Scientist: The target is DNA primase from Enterobacterales, possibly just one domain of it: MAGRIPRVFINDLLARTDIVDLIDARVKLKKQGKNFHACCPFHNEKTPSFTVNGEKQFYHCFGCGAHGNAIDFLMNFDRLEFVESIEELATSHGLDVPYEAGSGPSQMERHQRQSLYQLMENLNGFLSAGSAAIQCAASTRLS

The starting design is a nanobody: QVQLQESGGGLVQAGGSLRLSCAASGNTSSISSTGWYRQAPGKEREFVAAIAYDGNTLYADSVKGRFTISRDNAKNTVYLQMNSLKPEDTAVYYCASNSRRYWGQGTQVTVSS

Predicted complex (target, then binder):
Amino acid sequence: MAGRIPRVFINDLLARTDIVDLIDARVKLKKQGKNFHACCPFHNEKTPSFTVNGEKQFYHCFGCGAHGNAIDFLMNFDRLEFVESIEELATSHGLDVPYEAGSGPSQMERHQRQSLYQLMENLNGFLSAGSAAIQCAASTRLS
Amino acid sequence: QVQLQESGGGLVQAGGSLRLSCAASGNTSSISSTGWYRQAPGKEREFVAAIAYDGNTLYADSVKGRFTISRDNAKNTVYLQMNSLKPEDTAVYYCASNSRRYWGQGTQVTVSS
Repeated sequence: MAGRIPRVFINDLLARTDIVDLIDARVKLKKQGKNFHACCPFHNEKTPSFTVNGEKQFYHCFGCGAHGNAIDFLMNFDRLEFVESIEELATSHGLDVPYEAGSGPSQMERHQRQSLYQLMENLNGFLSAGSAAIQCAASTRLS
Repeated sequence: QVQLQESGGGLVQAGGSLRLSCAASGNTSSISSTGWYRQAPGKEREFVAAIAYDGNTLYADSVKGRFTISRDNAKNTVYLQMNSLKPEDTAVYYCASNSRRYWGQGTQVTVSS
């Protein structure tokens, strides 16, 4: 079972993470003004309504209402649970998650989860939902 | 698992104010963001406002300047302060956490002209 993680560590991870880079690696973004845009990866649409704000570090879809920070994106796009998303972010920054005493997943549980994630990464790449002209294709993910 | 319960809805005259509450229970340490959505009869559910884990907020254009979302972490509760209400704000209001993963049952807001 997932354990308890200090809030200050989670806030530090979010501060280290650029949501624009995180999302762009999975859904190609196009800068328009102060925001970045794409067709939403969470629902089908013909006109882009998915917006990412680099200053606020937040995404929002005006079409379906999907929204959130980097943790929310990983949970909803990569289908991760909250603690798994924190582990993913920590790994990307070379950090270990400092679980509170007696609250973390077991060593075996973490090892198996990390090995499975590496296997899935090696077997599949993420699909891009956008194009350079920002014409929506069928969404590759629906929540 | 996370359970959400909305409260604070009701009947109010145009120009009035209401404050909605979204109380979370269960595994509340896993909540990353909380948002408000609304659905008027015969219409699709639409986004209203959201507050992220780090406190950043986002509003639909139709409510900017009139609605304020806030959070009290000690109470695991998110609030939506709705001012200058209009008849077109009439809807069932839902809170949802972690984008749209967990939902409350909704609270009715009716704004009479």

How does it sit?

Colleague: The structures and binding outcomes are all computed predictions, not measurements. Numbering runs sequentially along each chain, without an antibody scheme. CDR1 meets the target's D72 and F82, while CDR2 reaches the helix carrying target R7 and the strand carrying target F58. CDR3 extends from target C64 to M75 and E81, and framework residues Y37 and F47 rest against target H67.

Scientist: Take Y53R/R100K/R101L. Binder Y53 lies against target R7, I10 and L14. In CDR3, R100 hydrogen-bonds to the target's C64 backbone, and R101 touches target M75 and forms a salt bridge with E81. What happens?

Colleague: This is expected to hurt badly, and no reliable pose emerges. Arginine near target R7 may be repelled, and leucine cannot keep the salt bridge, but the mutations can't be judged separately.

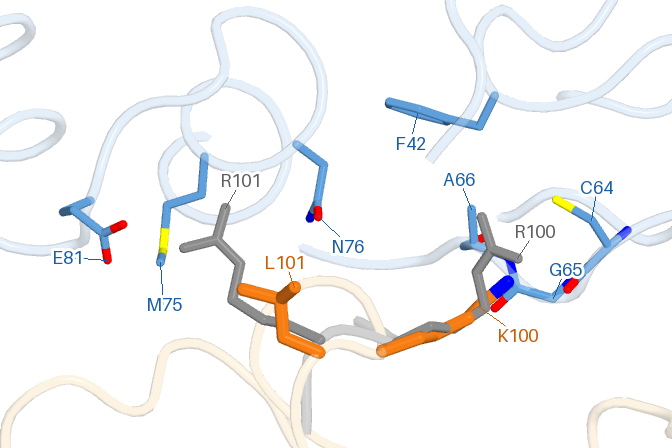
R100K and R101L overlaid on the earlier pose near target C64, M75 and E81, with old side chains gray, new ones orange and target residues blue. Each close-up shows one of several predicted models, with close polar atoms joined by dashes; a bond that most other predictions lack is treated as absent in the text.

Scientist: Binder S32 hydrogen-bonds to target D72 and touches F82. What about S32Y?

Colleague: By the model, it is far less likely to bind, with no convincing placement. A tyrosine ring probably doesn't fit so close to the target's helix.

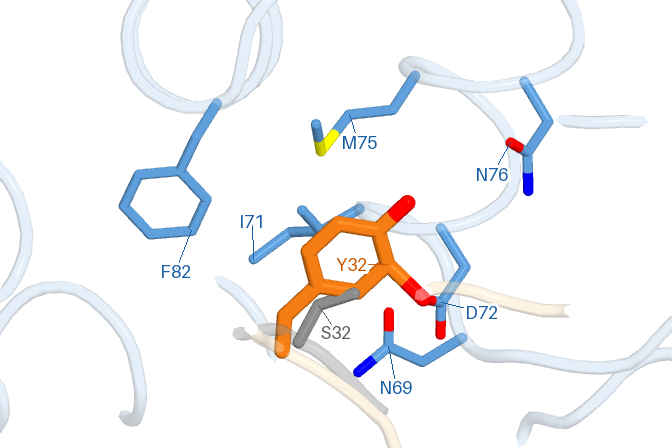
S32Y beside target I71, D72 and F82.

Scientist: And S33L/N56S/S99G? Those residues, one in each CDR, hydrogen-bond to target D72, the K56 backbone and the H67 backbone, respectively.

Colleague: The combination is expected to hurt greatly, so the starting design stays. The pose is unresolved, but leucine and glycine both lack serine's hydroxyl, making lost hydrogen bonds a plausible cause.

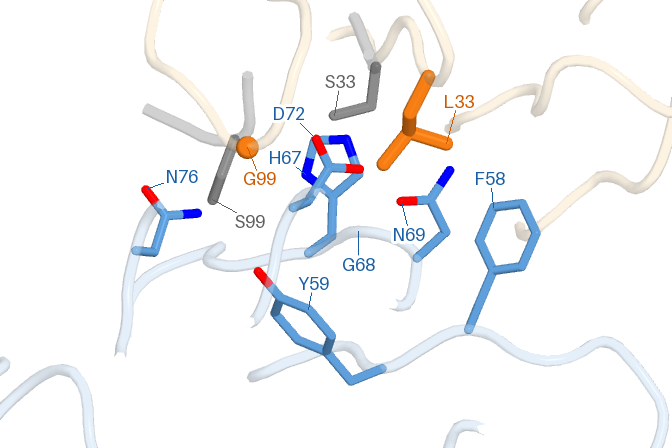
S33L and S99G near target H67, N69 and D72.

Scientist: How does S29D/Y53I fare? S29 in CDR1 only grazes target F82, and Y53 covers target R7, I10 and L14.

Colleague: The pair is expected to help and becomes the best design so far. D29 forms a salt bridge with target R4. I53 still touches target R7 and I10, while binder D54 takes up the L14 contact. The charge pair, the smaller hydrophobic side chain or both could be responsible.

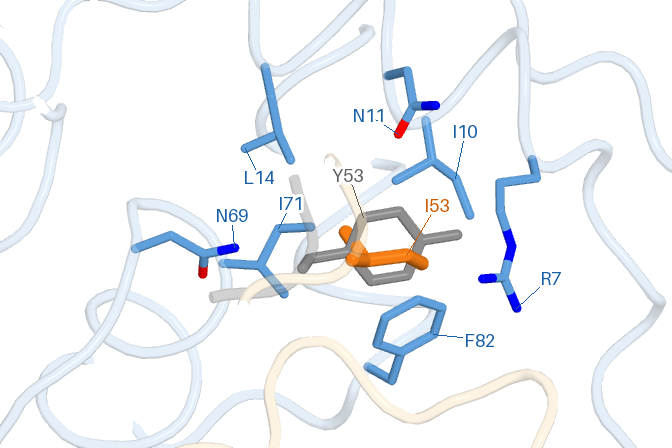
Y53I against target R7, I10 and L14.

Scientist: Now add S32A/D54N/R100Q. Here S32 touches target I71 and F82 and bonds to D72, D54 touches target L14, and R100 bonds to the target's C64 backbone.

Colleague: Binding is more likely, by the model, and all three carry forward. A32 keeps the hydrophobic contacts, and its backbone bonds to target N69. N54 reaches target N11 as well as L14, while Q100 keeps the C64 bond and touches target G65. Serine's bond to D72 appears dispensable, though no single mutation can take the credit.

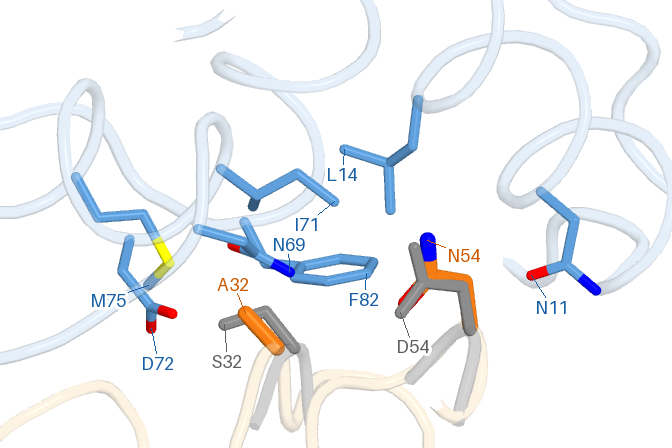
S32A and D54N with target N11, L14, N69, I71 and F82.

Scientist: What of D29S/T57E/S99A? D29 pairs with target R4, and T57 in CDR2 skims target K56 and F58. S99 bonds to the target's H67 backbone and, through its own backbone, to D72.

Colleague: That is expected to hurt. S29 loses the salt bridge, and E57 stays peripheral. A99 keeps the bond to target D72 and touches N76, but loses the H67 bond, while binder Q100 shifts from target C64 to H67. Either lost polar contact at 29 or 99 might matter.

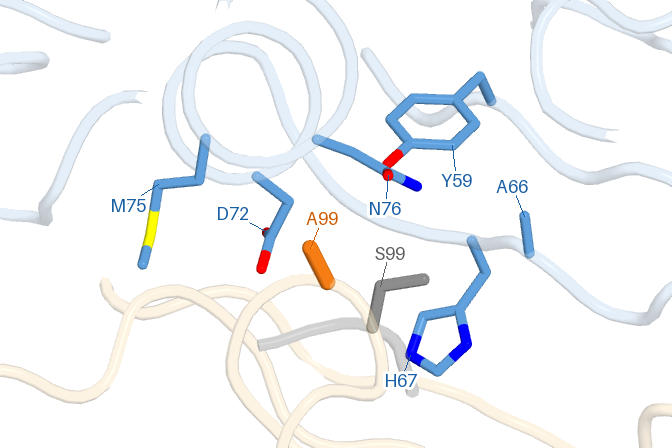
S99A near target H67, D72 and N76.

Scientist: Consider D29E/S30W/R101K. D29 has its salt bridge, S30 rests on target F82, and R101 pairs with target E81 while bonding to the M75 backbone.

Colleague: The model makes this much less likely to bind. E29 hardly reaches target R4, and K101 keeps the salt bridge but loses the backbone bond. W30 touches target A2 and F82, while binder A32 and I53 lose F82. Tryptophan may crowd its neighbors, and preserving charge may not preserve geometry.

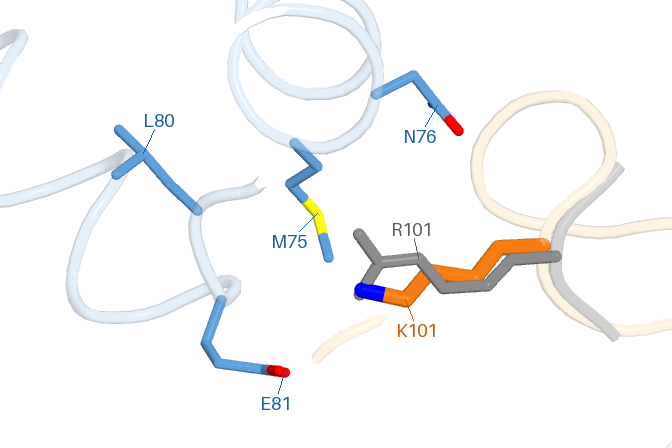
R101K beside target M75, L80 and E81.

Scientist: A52 in CDR2 sits against target F58. What does A52S do?

Colleague: It is expected to help, and joins the best design so far. Serine keeps that contact and hydrogen-bonds to target N69, suggesting that the hydroxyl finds a partner with little added bulk.

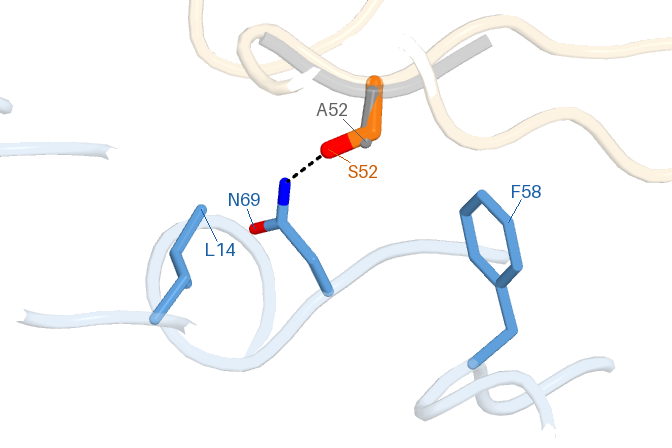
A52S with target L14, F58 and N69.

Scientist: And D29Q/I53Y? D29 pairs with target R4, and I53 touches target R7 and I10.

Colleague: Together they are expected to hurt. Q29 only brushes target R4, and Y53 lies on target I10, N11 and L14. This fits the earlier gain at these positions, but again doesn't separate them.

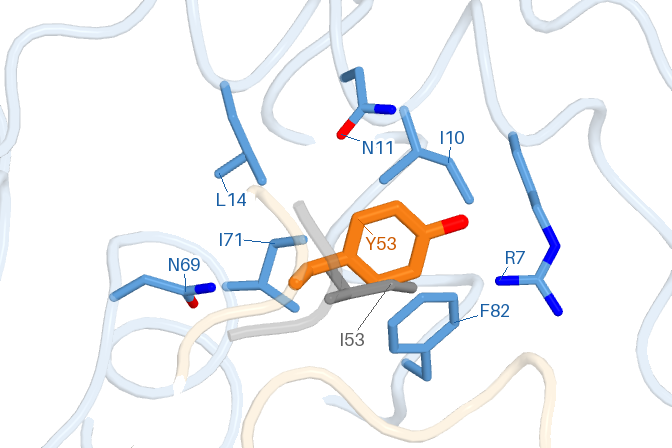
I53Y near target R7, I10, N11 and L14.

Scientist: What about S99L alone, replacing the serine that bonds to target H67 and D72?

Colleague: Binding becomes far less likely, by the model, and there is no dependable pose. Leucine probably puts a branched, nonpolar group where a hydrogen bond is needed.

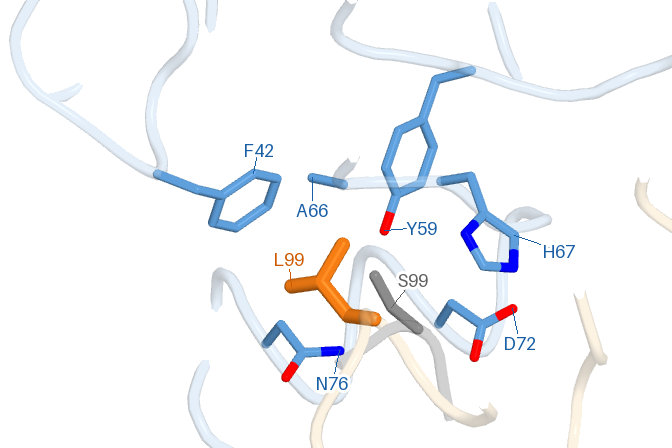
S99L among target Y59, H67, D72 and N76.

Scientist: L58 in CDR2 lies against the target's strand residues F58 and H60. How about L58D?

Colleague: This mutation is expected to help, and it is kept. D58 still touches target F58, and adds a salt bridge to K56 and a hydrogen bond to H67. These apparently outweigh binder Y37 losing its H67 contacts and binder K64 sitting near the similarly charged target K56.

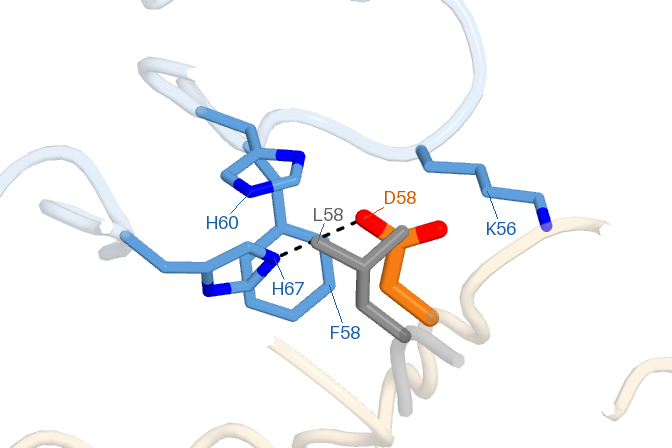
L58D with target K56, F58, H60 and H67.

Scientist: Binder S99 now bonds to target Y59 as well as H67 and D72. What does S99N change?

Colleague: By the model, it is about equally likely to bind, so serine stays. Asparagine preserves those hydrogen bonds, which probably explains the tolerance. Its extra contact with target A66 and N76 brings no evident benefit.

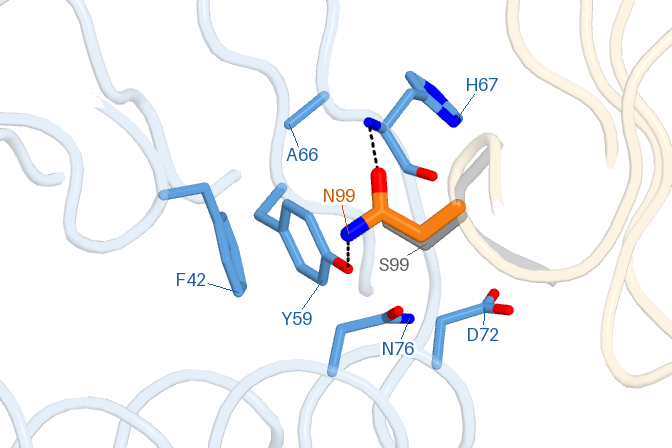
S99N among target Y59, A66, H67, D72 and N76.

Scientist: The binder's own Y59, in CDR2, just skims target K56. And Y59L?

Colleague: It is expected to make little difference and isn't kept. Leucine makes no lasting target contact, so this position seems to contribute little to the interface.

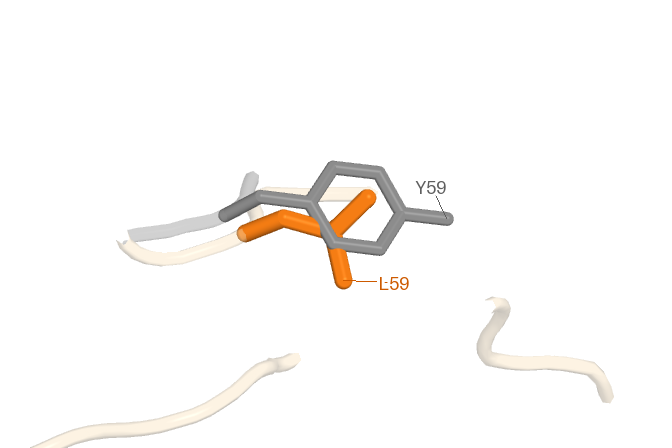
Y59L in the binder, with no target residue close enough to draw.

Scientist: What happens to S99L with D58 in place, where the serine bonds to target Y59, H67 and D72?

Colleague: Again it is expected to hurt severely. Leucine touches target F42, Y59, A66, H67 and N76, but makes none of those hydrogen bonds. Since the similarly sized asparagine is tolerated, lost polarity is a likelier cause than bulk alone.

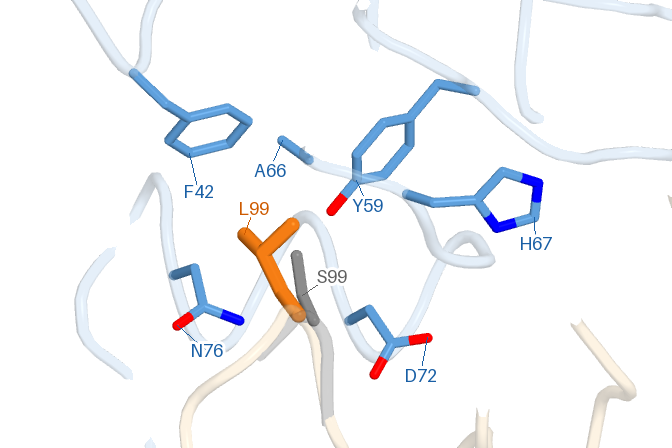
S99L with target F42, Y59, A66, H67 and N76.

Scientist: In the best design so far, D29 only brushes target R4 and F82. What about D29K?

Colleague: That design is much less likely to bind, by the model. Lysine brings a positive charge near target R4, and binder S52 loses its bond to target N69. Repulsion may be disturbing the wider interface.

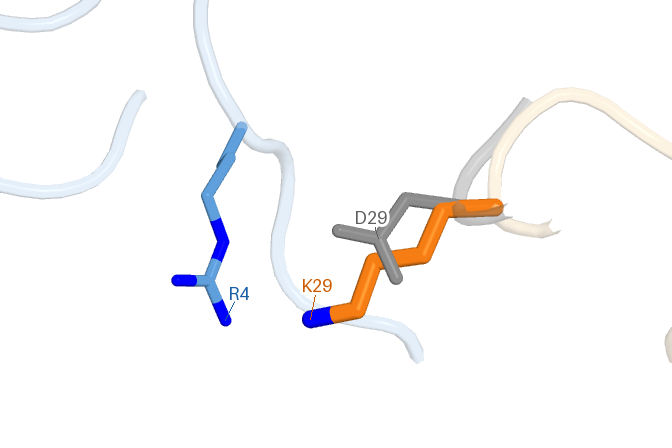
D29K beside target R4.

Scientist: And D29N, starting from the same light contacts?

Colleague: It is expected neither to help nor to hurt, so aspartate stays. Asparagine hydrogen-bonds to target R4, which suggests that a negative charge isn't essential here.

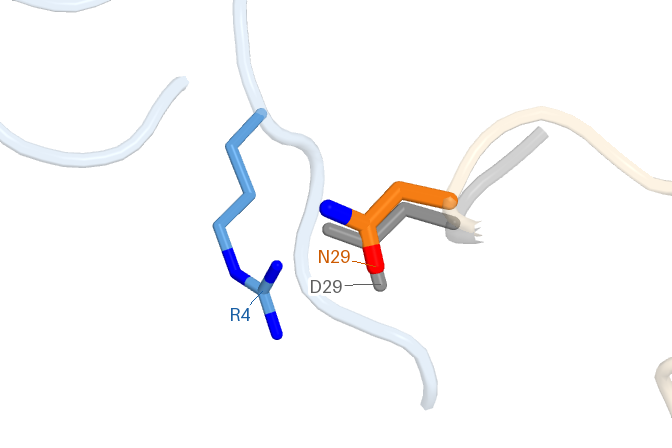
D29N beside target R4.

Scientist: Which design comes out best overall?

Colleague: The one carrying S29D/S32A/A52S/Y53I/D54N/L58D/R100Q. By the model, it is far more likely to bind than the start, and its interface is confidently predicted: QVQLQESGGGLVQAGGSLRLSCAASGNTDSIASTGWYRQAPGKEREFVAAISINGNTDYADSVKGRFTISRDNAKNTVYLQMNSLKPEDTAVYYCASNSQRYWGQGTQVTVSS

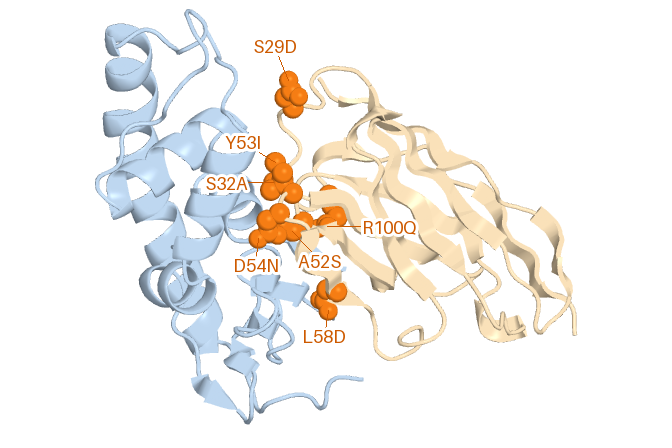
The whole final complex, with the target pale blue, the binder pale orange and side chains that differ from the start as orange spheres.

Scientist: So what does this target want from a binder?

Colleague: The predictions favor compact polar side chains with nearby partners. The clearest cases are serine at binder position 52 for target N69, aspartate at 58 for target K56 and H67, and serine or asparagine at 99 for target Y59 and H67. Position 29 suits aspartate or asparagine, facing target R4.

With support only from combined mutations, they also favor A32 against target I71 and F82, S33 bonding to target D72, I53 against target R7 and I10, and R101 reaching target M75 and E81. They disfavor lysine at 29, tyrosine at 32 and leucine at 99, which suggests avoiding positive charge beside target R4, bulk against the helix carrying target D72, and nonpolar contact in place of hydrogen bonds at 99.